Student: The target is a protein containing a HicB-like antitoxin domain, from the Microgenomates group: MKTSILRYNVIIRKENRTFIAYVPSLGISDFGKTLEEAKRHVREAITCHIEGLIKTATEVPPPDAEEYYISYAEIPVPAGIKFAF

The starting design is a 64-residue minibinder: SEALDEAYRLAKEQVGIEKEEFEMPIVNKPVEPNYEQVILQSKKGRYIFLYFNGKAELVLARPA

Predicted structure:
């Protein structure tokens, strides 16, 4: 039996004392109390998702591209705008 | 949601953990396929369920 490695990008952010891991191409989230725990947990969630795809005879999404870039954009707005946050 | 309700029911039935013991649950609705993944975590362990076609299944158990 031959195995393959699938790569899916994970974006991790800290909210308060919790690390939230998000997998954009799969739409999956998980969390942990540390960065390493969030990484471990989301890997489990991805694994369970792939197993579910296989069980339901659903096509497994291709791996994410090898190059992946995250940036930001600064948008000028009128002074005095209130934010809903 | 139905997926969360079914996951709570299975957690009680199969693992013996009441829904009030779990931390805030995570319900993932992956891009594909159109099923849901429910993650329940408590001091007693971490459990992942899949919900598809009105049916839930425990697929990962990490007891404390």
């Amino acid at each position: 039996m031959k195995t393959s490695i699938l790569r899916y990008n994970v974006i991790i952010r800290k909210e308060n004392r919790t690390f939230i891991a998000y997998v954009p191409s799969l739409g999956i989230s998980d969390f942990g109390k540390t960065l390493e725990e969030a990484k471990r947990h989301v890997r489990e969630a991805i694994t369970c998702h792939i197993e579910g795809l296989i069980k339901t005879a659903t096509e497994v999404p291709p791996p994410d591209a090898e190059e992946y870039y995250i940036s930001y954009a600064e948008i000028p707005v009128p002074a005095g705008i209130k934010f809903a946050f | 949601s139905e997926a969360l309700d079914e996951a709570y029911r299975l957690a009680k039935e199969q693992v013996g953990i009441e829904k009030e013991e779990f931390e805030m649950p995570i319900v993932n609705k992956p891009v594909e396929p159109n099923y849901e993944q429910v993650i329940l975590q408590s001091k007693k362990g971490r459990y992942i369920f899949l919900y598809f076609n009105g049916k839930a299944e425990l697929v990962l158990a990490r007891p404390a």

Where do they meet?

Tutor: The site spans a target strand, G27 to F31, a helical face from H41 to T56, and neighbouring loops. The binder's first strand and the following loop lie along the target strand, while its other three strands face mainly the helix. Every structure and outcome here is computed, with nothing measured in an experiment.

Student: Should I prioritize R46S when choosing which binders to make?

Tutor: No, deprioritize it; predicted binding falls. On the binder's third strand, R46 forms salt bridges with target D30 and E44, rests against target H41 and hydrogen-bonds to its backbone. Serine has neither the charge nor the reach, which may be why no reliable complex emerges. The starting design remains the parent sequence, the best so far and the one we mutate.

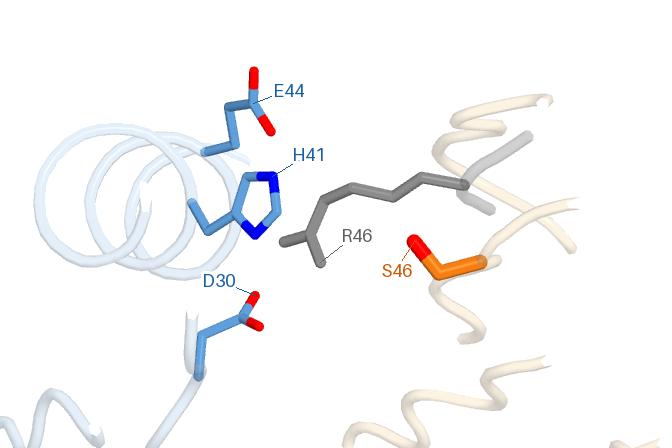
R46S beside target D30, H41 and E44, with the old side chain gray, the new one orange and target residues blue. These views use one predicted model apiece and draw its polar contacts as dashes; the text counts only contacts that most of the models share.

Student: After V31T, how well does this binder bind?

Tutor: Probably about as well as before, by prediction. Binder loop residue V31 touches target L26, and their backbones share a hydrogen bond. Threonine only grazes that leucine, but binder M24 and Q41 now meet target F31, perhaps compensating. The parent sequence stays.

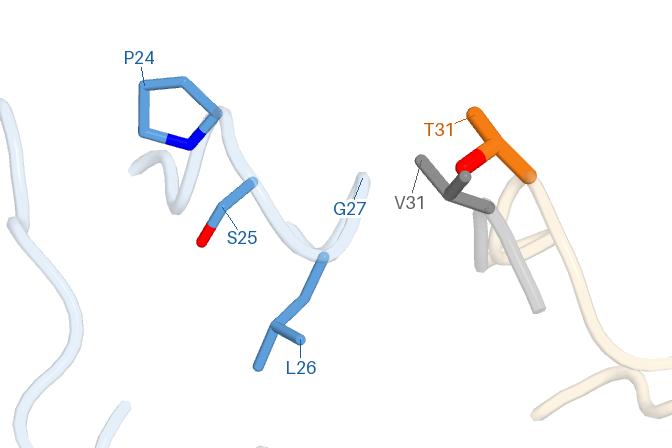
V31T with target P24, S25, L26 and G27.

Student: Does L60F reduce binding to the target?

Tutor: No, predicted binding holds. On the binder's fourth strand, leucine and phenylalanine both lie against target E44 and C48, so there seems to be room for a ring. Binder R62 adds a hydrogen bond to target H41, without enough benefit to replace the parent sequence.

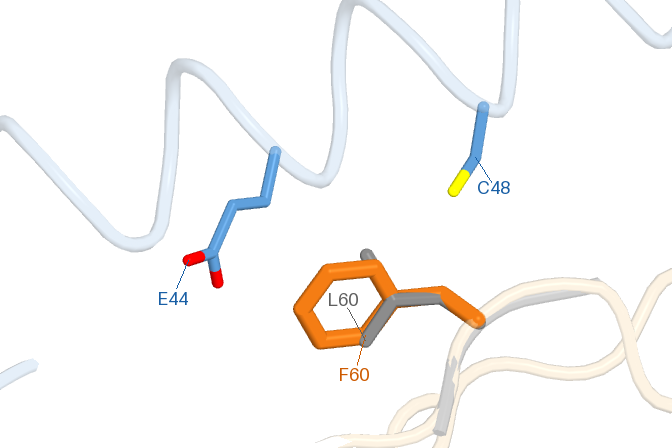
L60F with target E44 and C48.

Student: Should I prioritize R62F?

Tutor: No, binding is predicted to fall. R62, on the binder's fourth strand, makes a salt bridge with target E44. Phenylalanine cannot pair with that charge, a plausible cause, though the complex is too uncertain to assign new contacts.

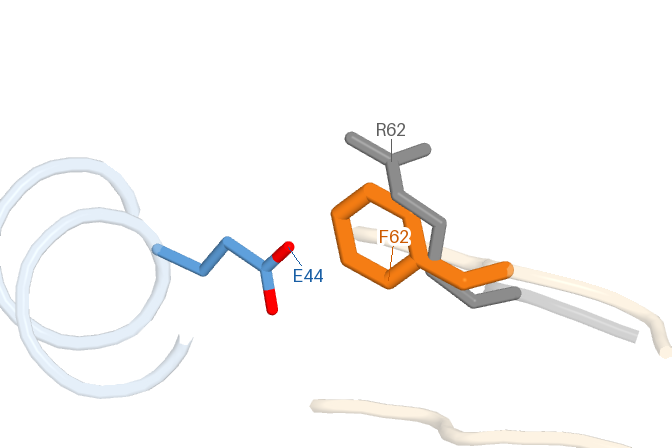
R62F with target E44.

Student: How well does the binder do after P30M+I48T?

Tutor: It is expected to bind far less well. Binder loop residue P30 sits against target I28 and H49, and I48, on the binder's third strand, against target E44 and C48. The mutant has no dependable placement. Methionine may loosen the loop and threonine may shrink a nonpolar contact, but their effects cannot be separated.

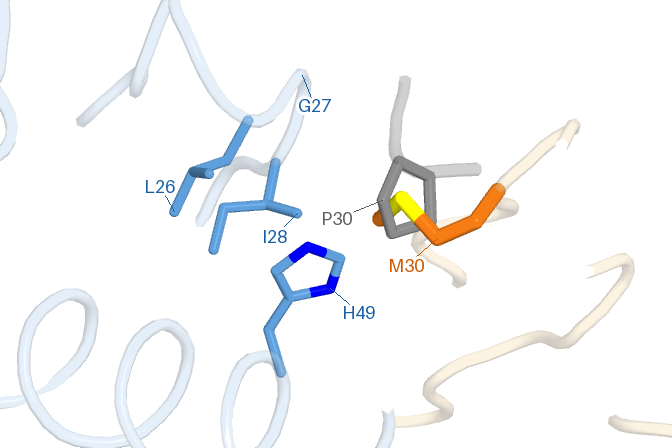
P30M with target L26, G27, I28 and H49.

Student: Does F52V weaken binding?

Tutor: No, modelled binding holds. Valine on the binder's third strand touches target T56 as phenylalanine does, suggesting that the ring is dispensable. Binder Q41 also reaches target F31. We keep the parent sequence.

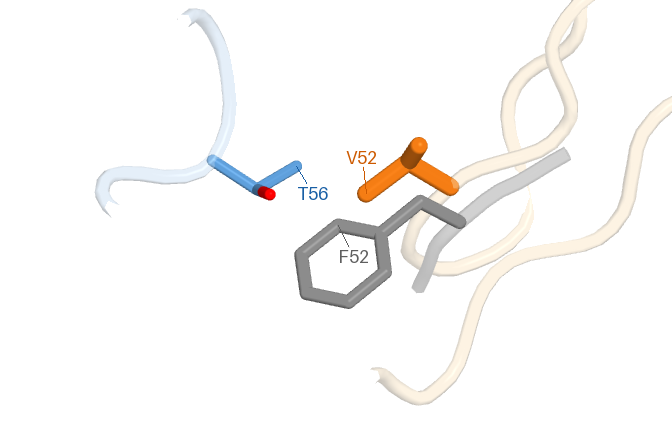
F52V with target T56.

Student: Is R62Y worth prioritizing?

Tutor: No, computed binding falls, and the binder cannot be placed with confidence. Tyrosine offers a hydroxyl for hydrogen bonding, but that apparently cannot replace arginine's salt bridge to target E44.

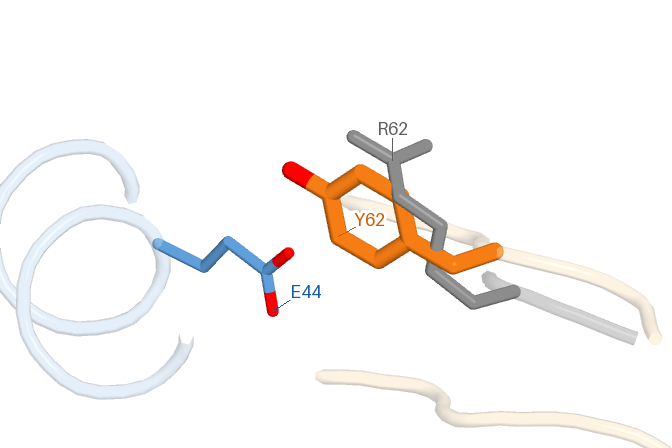
R62Y with target E44.

Student: After V31K+E32Q, how well does it bind?

Tutor: Probably better, according to the prediction, and this design becomes the parent sequence. In the binder loop, K31 keeps the backbone hydrogen bond with target L26, adds a bond to the backbone of target P24 and touches target S25. Binder E32 only brushes target H49 and L53, whereas Q32 settles against that leucine, perhaps more easily without a charge. Binder M24 and Q41 also meet target F31. Neither mutation can take the credit alone.

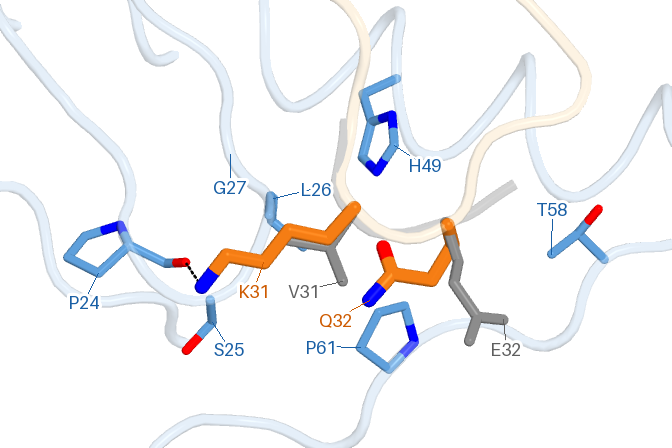
V31K+E32Q with target P24, S25, L26, G27, H49, T58 and P61.

Student: Does L60V reduce binding?

Tutor: Yes, it reduces predicted binding. Valine still touches target E44 and C48, so the contacts alone do not explain it. Since phenylalanine is tolerated, the shorter valine may fill the space less well.

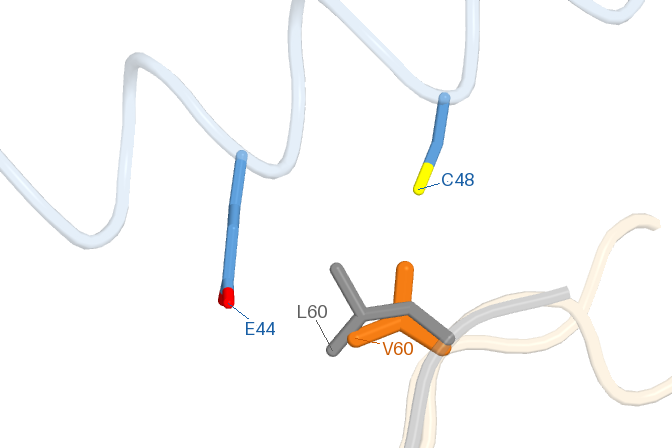
L60V with target E44 and C48.

Student: Should I prioritize L50Q?

Tutor: Yes, predicted binding rises greatly, making this the new parent sequence. L50, on the binder's third strand, hardly reaches target G52 and K55. Glutamine lies against target C48 and hydrogen-bonds to the backbone of target C48 and H49, so its amide may suit this stretch of helix better than a hydrocarbon does. Elsewhere, binder Q32 gains a hydrogen bond to target H49, and binder Y35 to target T56 and T58, while binder M24 leaves target F31.

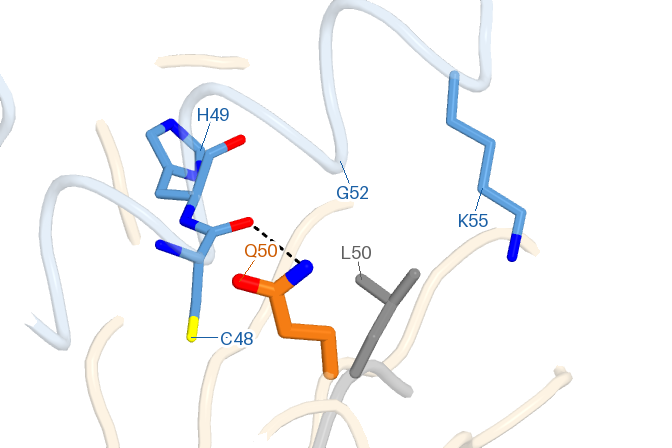
L50Q with target C48, H49, G52 and K55.

Student: How well does it bind after L60E?

Tutor: Probably less well than the parent sequence, going by the model. Glutamate keeps leucine's contact with target C48 but loses the one with target E44, plausibly because the two negative charges repel.

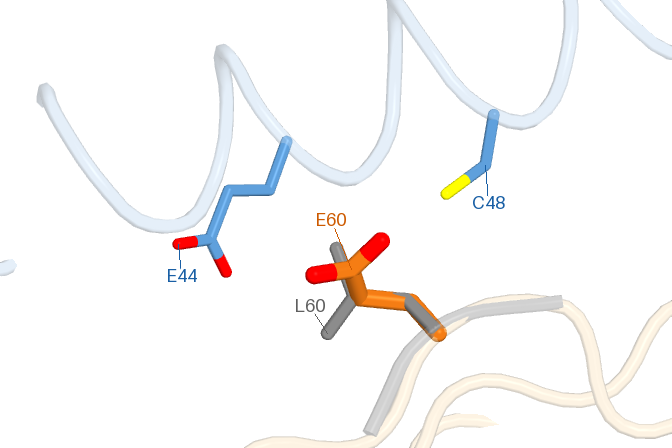
L60E with target E44 and C48.

Student: Does V59P reduce binding?

Tutor: Yes, sharply, in the prediction. V59, on the binder's fourth strand, rests on target C48, while proline makes no stable contact. Binder K31 and I39 also lose touch with target S25 and D30 respectively, and binder Q50 loses its bond to the target H49 backbone. Proline lacks a backbone NH and may distort the strand.

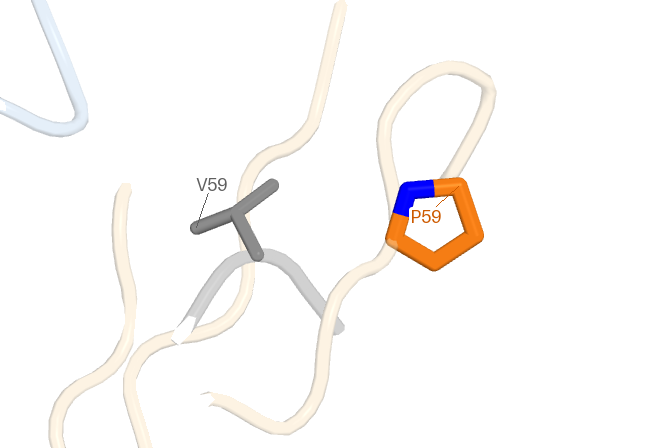
V59P, with the old binder laid onto the new pose and no target residue close enough to draw.

Student: Would you prioritize R46S on the current parent sequence?

Tutor: No, expected binding falls steeply. Serine gives up the salt bridges to target D30 and E44 and scarcely reaches target H41, and binder K31 loses its hold on target P24 and L26. Binder R62 picks up a salt bridge with target D30, and binder Y35 meets target G52, but these evidently do not compensate.

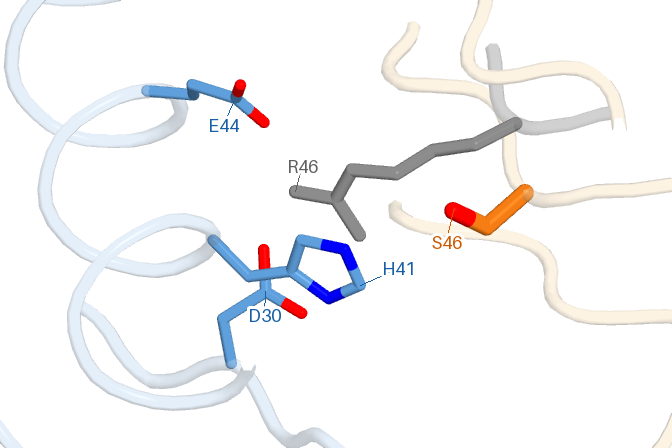
R46S with target D30, H41 and E44.

Student: And how well does this parent sequence bind after R62F?

Tutor: Far less well, the prediction says. The ring lies against target E44 but cannot form arginine's salt bridge, and binder Q41 loses target F31. Merely touching this acid seems insufficient.

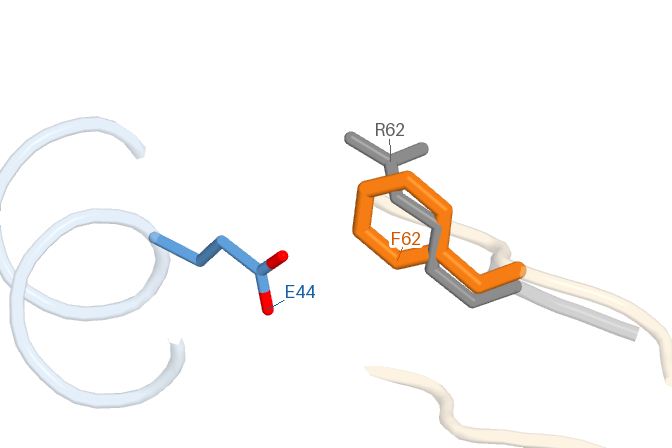
R62F with target E44.

Student: Does R46E reduce binding?

Tutor: Yes, computed binding drops a long way, with no trustworthy arrangement of the complex. An acid replaces the arginine that pairs with target D30 and E44, probably turning attraction into repulsion.

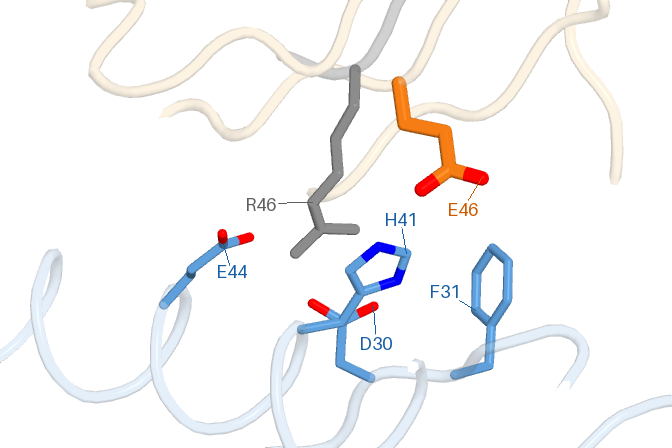
R46E with target D30, F31, H41 and E44.

Student: Should I prioritize K29E+V59A?

Tutor: There is no particular reason to; predicted binding is about unchanged, so the parent sequence stays. Binder loop position 29 only skims target G27 with either charge, and alanine retains valine's contact with target C48. Binder Q32 and Q50 lose hydrogen bonds to target H49, and the former also leaves target P61, at no evident net cost.

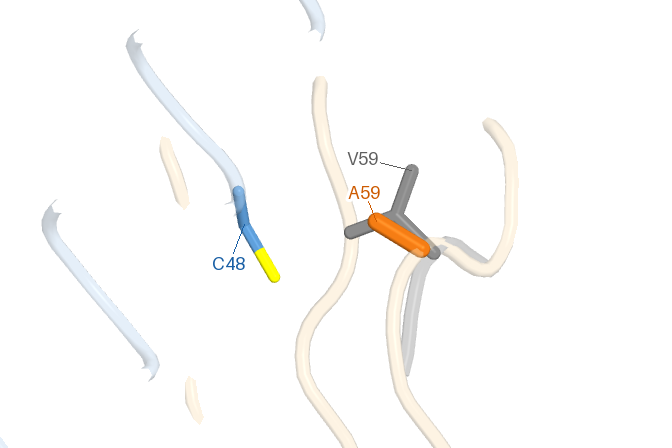
V59A with target C48.

Student: After Y35R, how well does it bind?

Tutor: Probably better, as modelled, and this becomes the parent sequence. On the binder's second strand, arginine lies against target H49, L53 and T58 and hydrogen-bonds to target T56 and T58, just as tyrosine does. Binder K31 and Q41 lose contact with target S25 and F31 respectively, and binder Q50 loses its bond to the target C48 backbone. These contacts do not explain the gain.

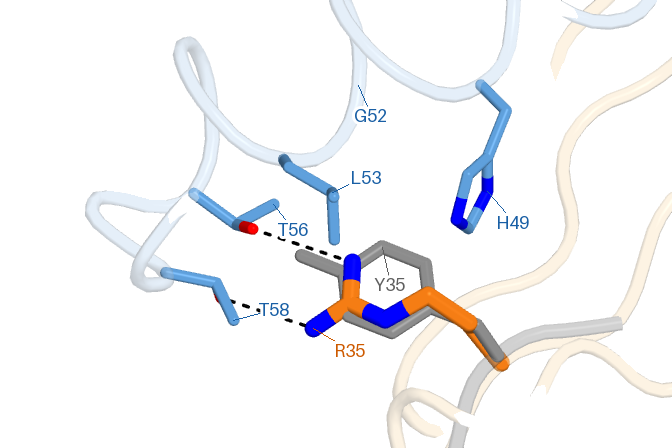
Y35R with target H49, G52, L53, T56 and T58.

Student: Does R62K reduce binding?

Tutor: No, it is predicted to hold. Lysine keeps the salt bridge with target E44 and also rests against it, suggesting that positive charge is what matters here. The parent sequence keeps its arginine.

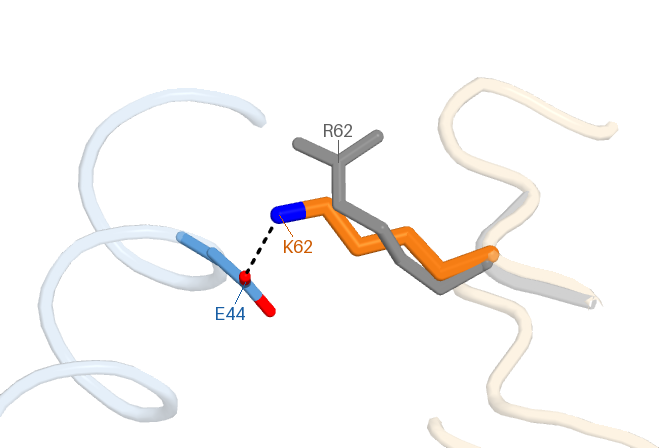
R62K with target E44.

Student: Which design is best overall?

Tutor: The one carrying V31K+E32Q+Y35R+L50Q. It is predicted to bind far better than the starting design, with a confidently modelled interface. Its sequence is: SEALDEAYRLAKEQVGIEKEEFEMPIVNKPKQPNREQVILQSKKGRYIFQYFNGKAELVLARPA

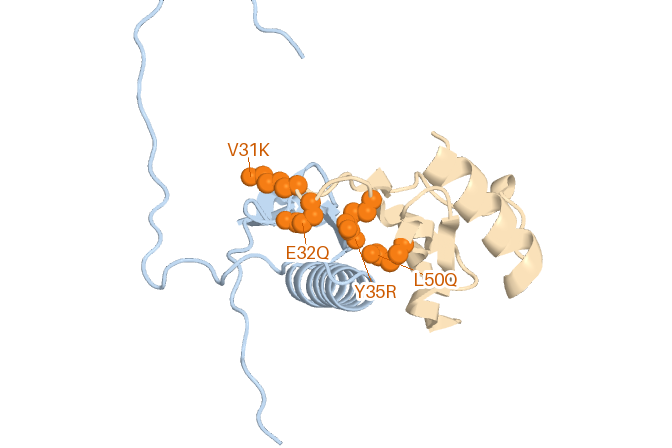
The final complex, with the target pale blue, the binder pale orange and the side chains that differ from the start as orange spheres.

Student: What does this target want from a binder?

Tutor: The predictions favor positive charges facing target D30 and E44: arginine at binder position 46, and arginine or lysine at 62. Around target C48, they favor a sizeable nonpolar residue at binder position 60, either leucine or phenylalanine, and glutamine over leucine at binder position 50. That glutamine brings the largest predicted gain, although its hydrogen bonds to the target backbone do not persist in the final complex.

They also favor binder K31 and Q32 as a pair, the first against target P24 and L26 and the second against target H49 and L53, along with binder R35 near target T56 and T58. On the binder, position 52 accepts valine, and K29E+V59A is tolerated.

The binder changes they disfavor are serine or glutamate at 46, aromatic residues at 62, valine or glutamate at 60, proline in the strand at 59, and P30M+I48T together.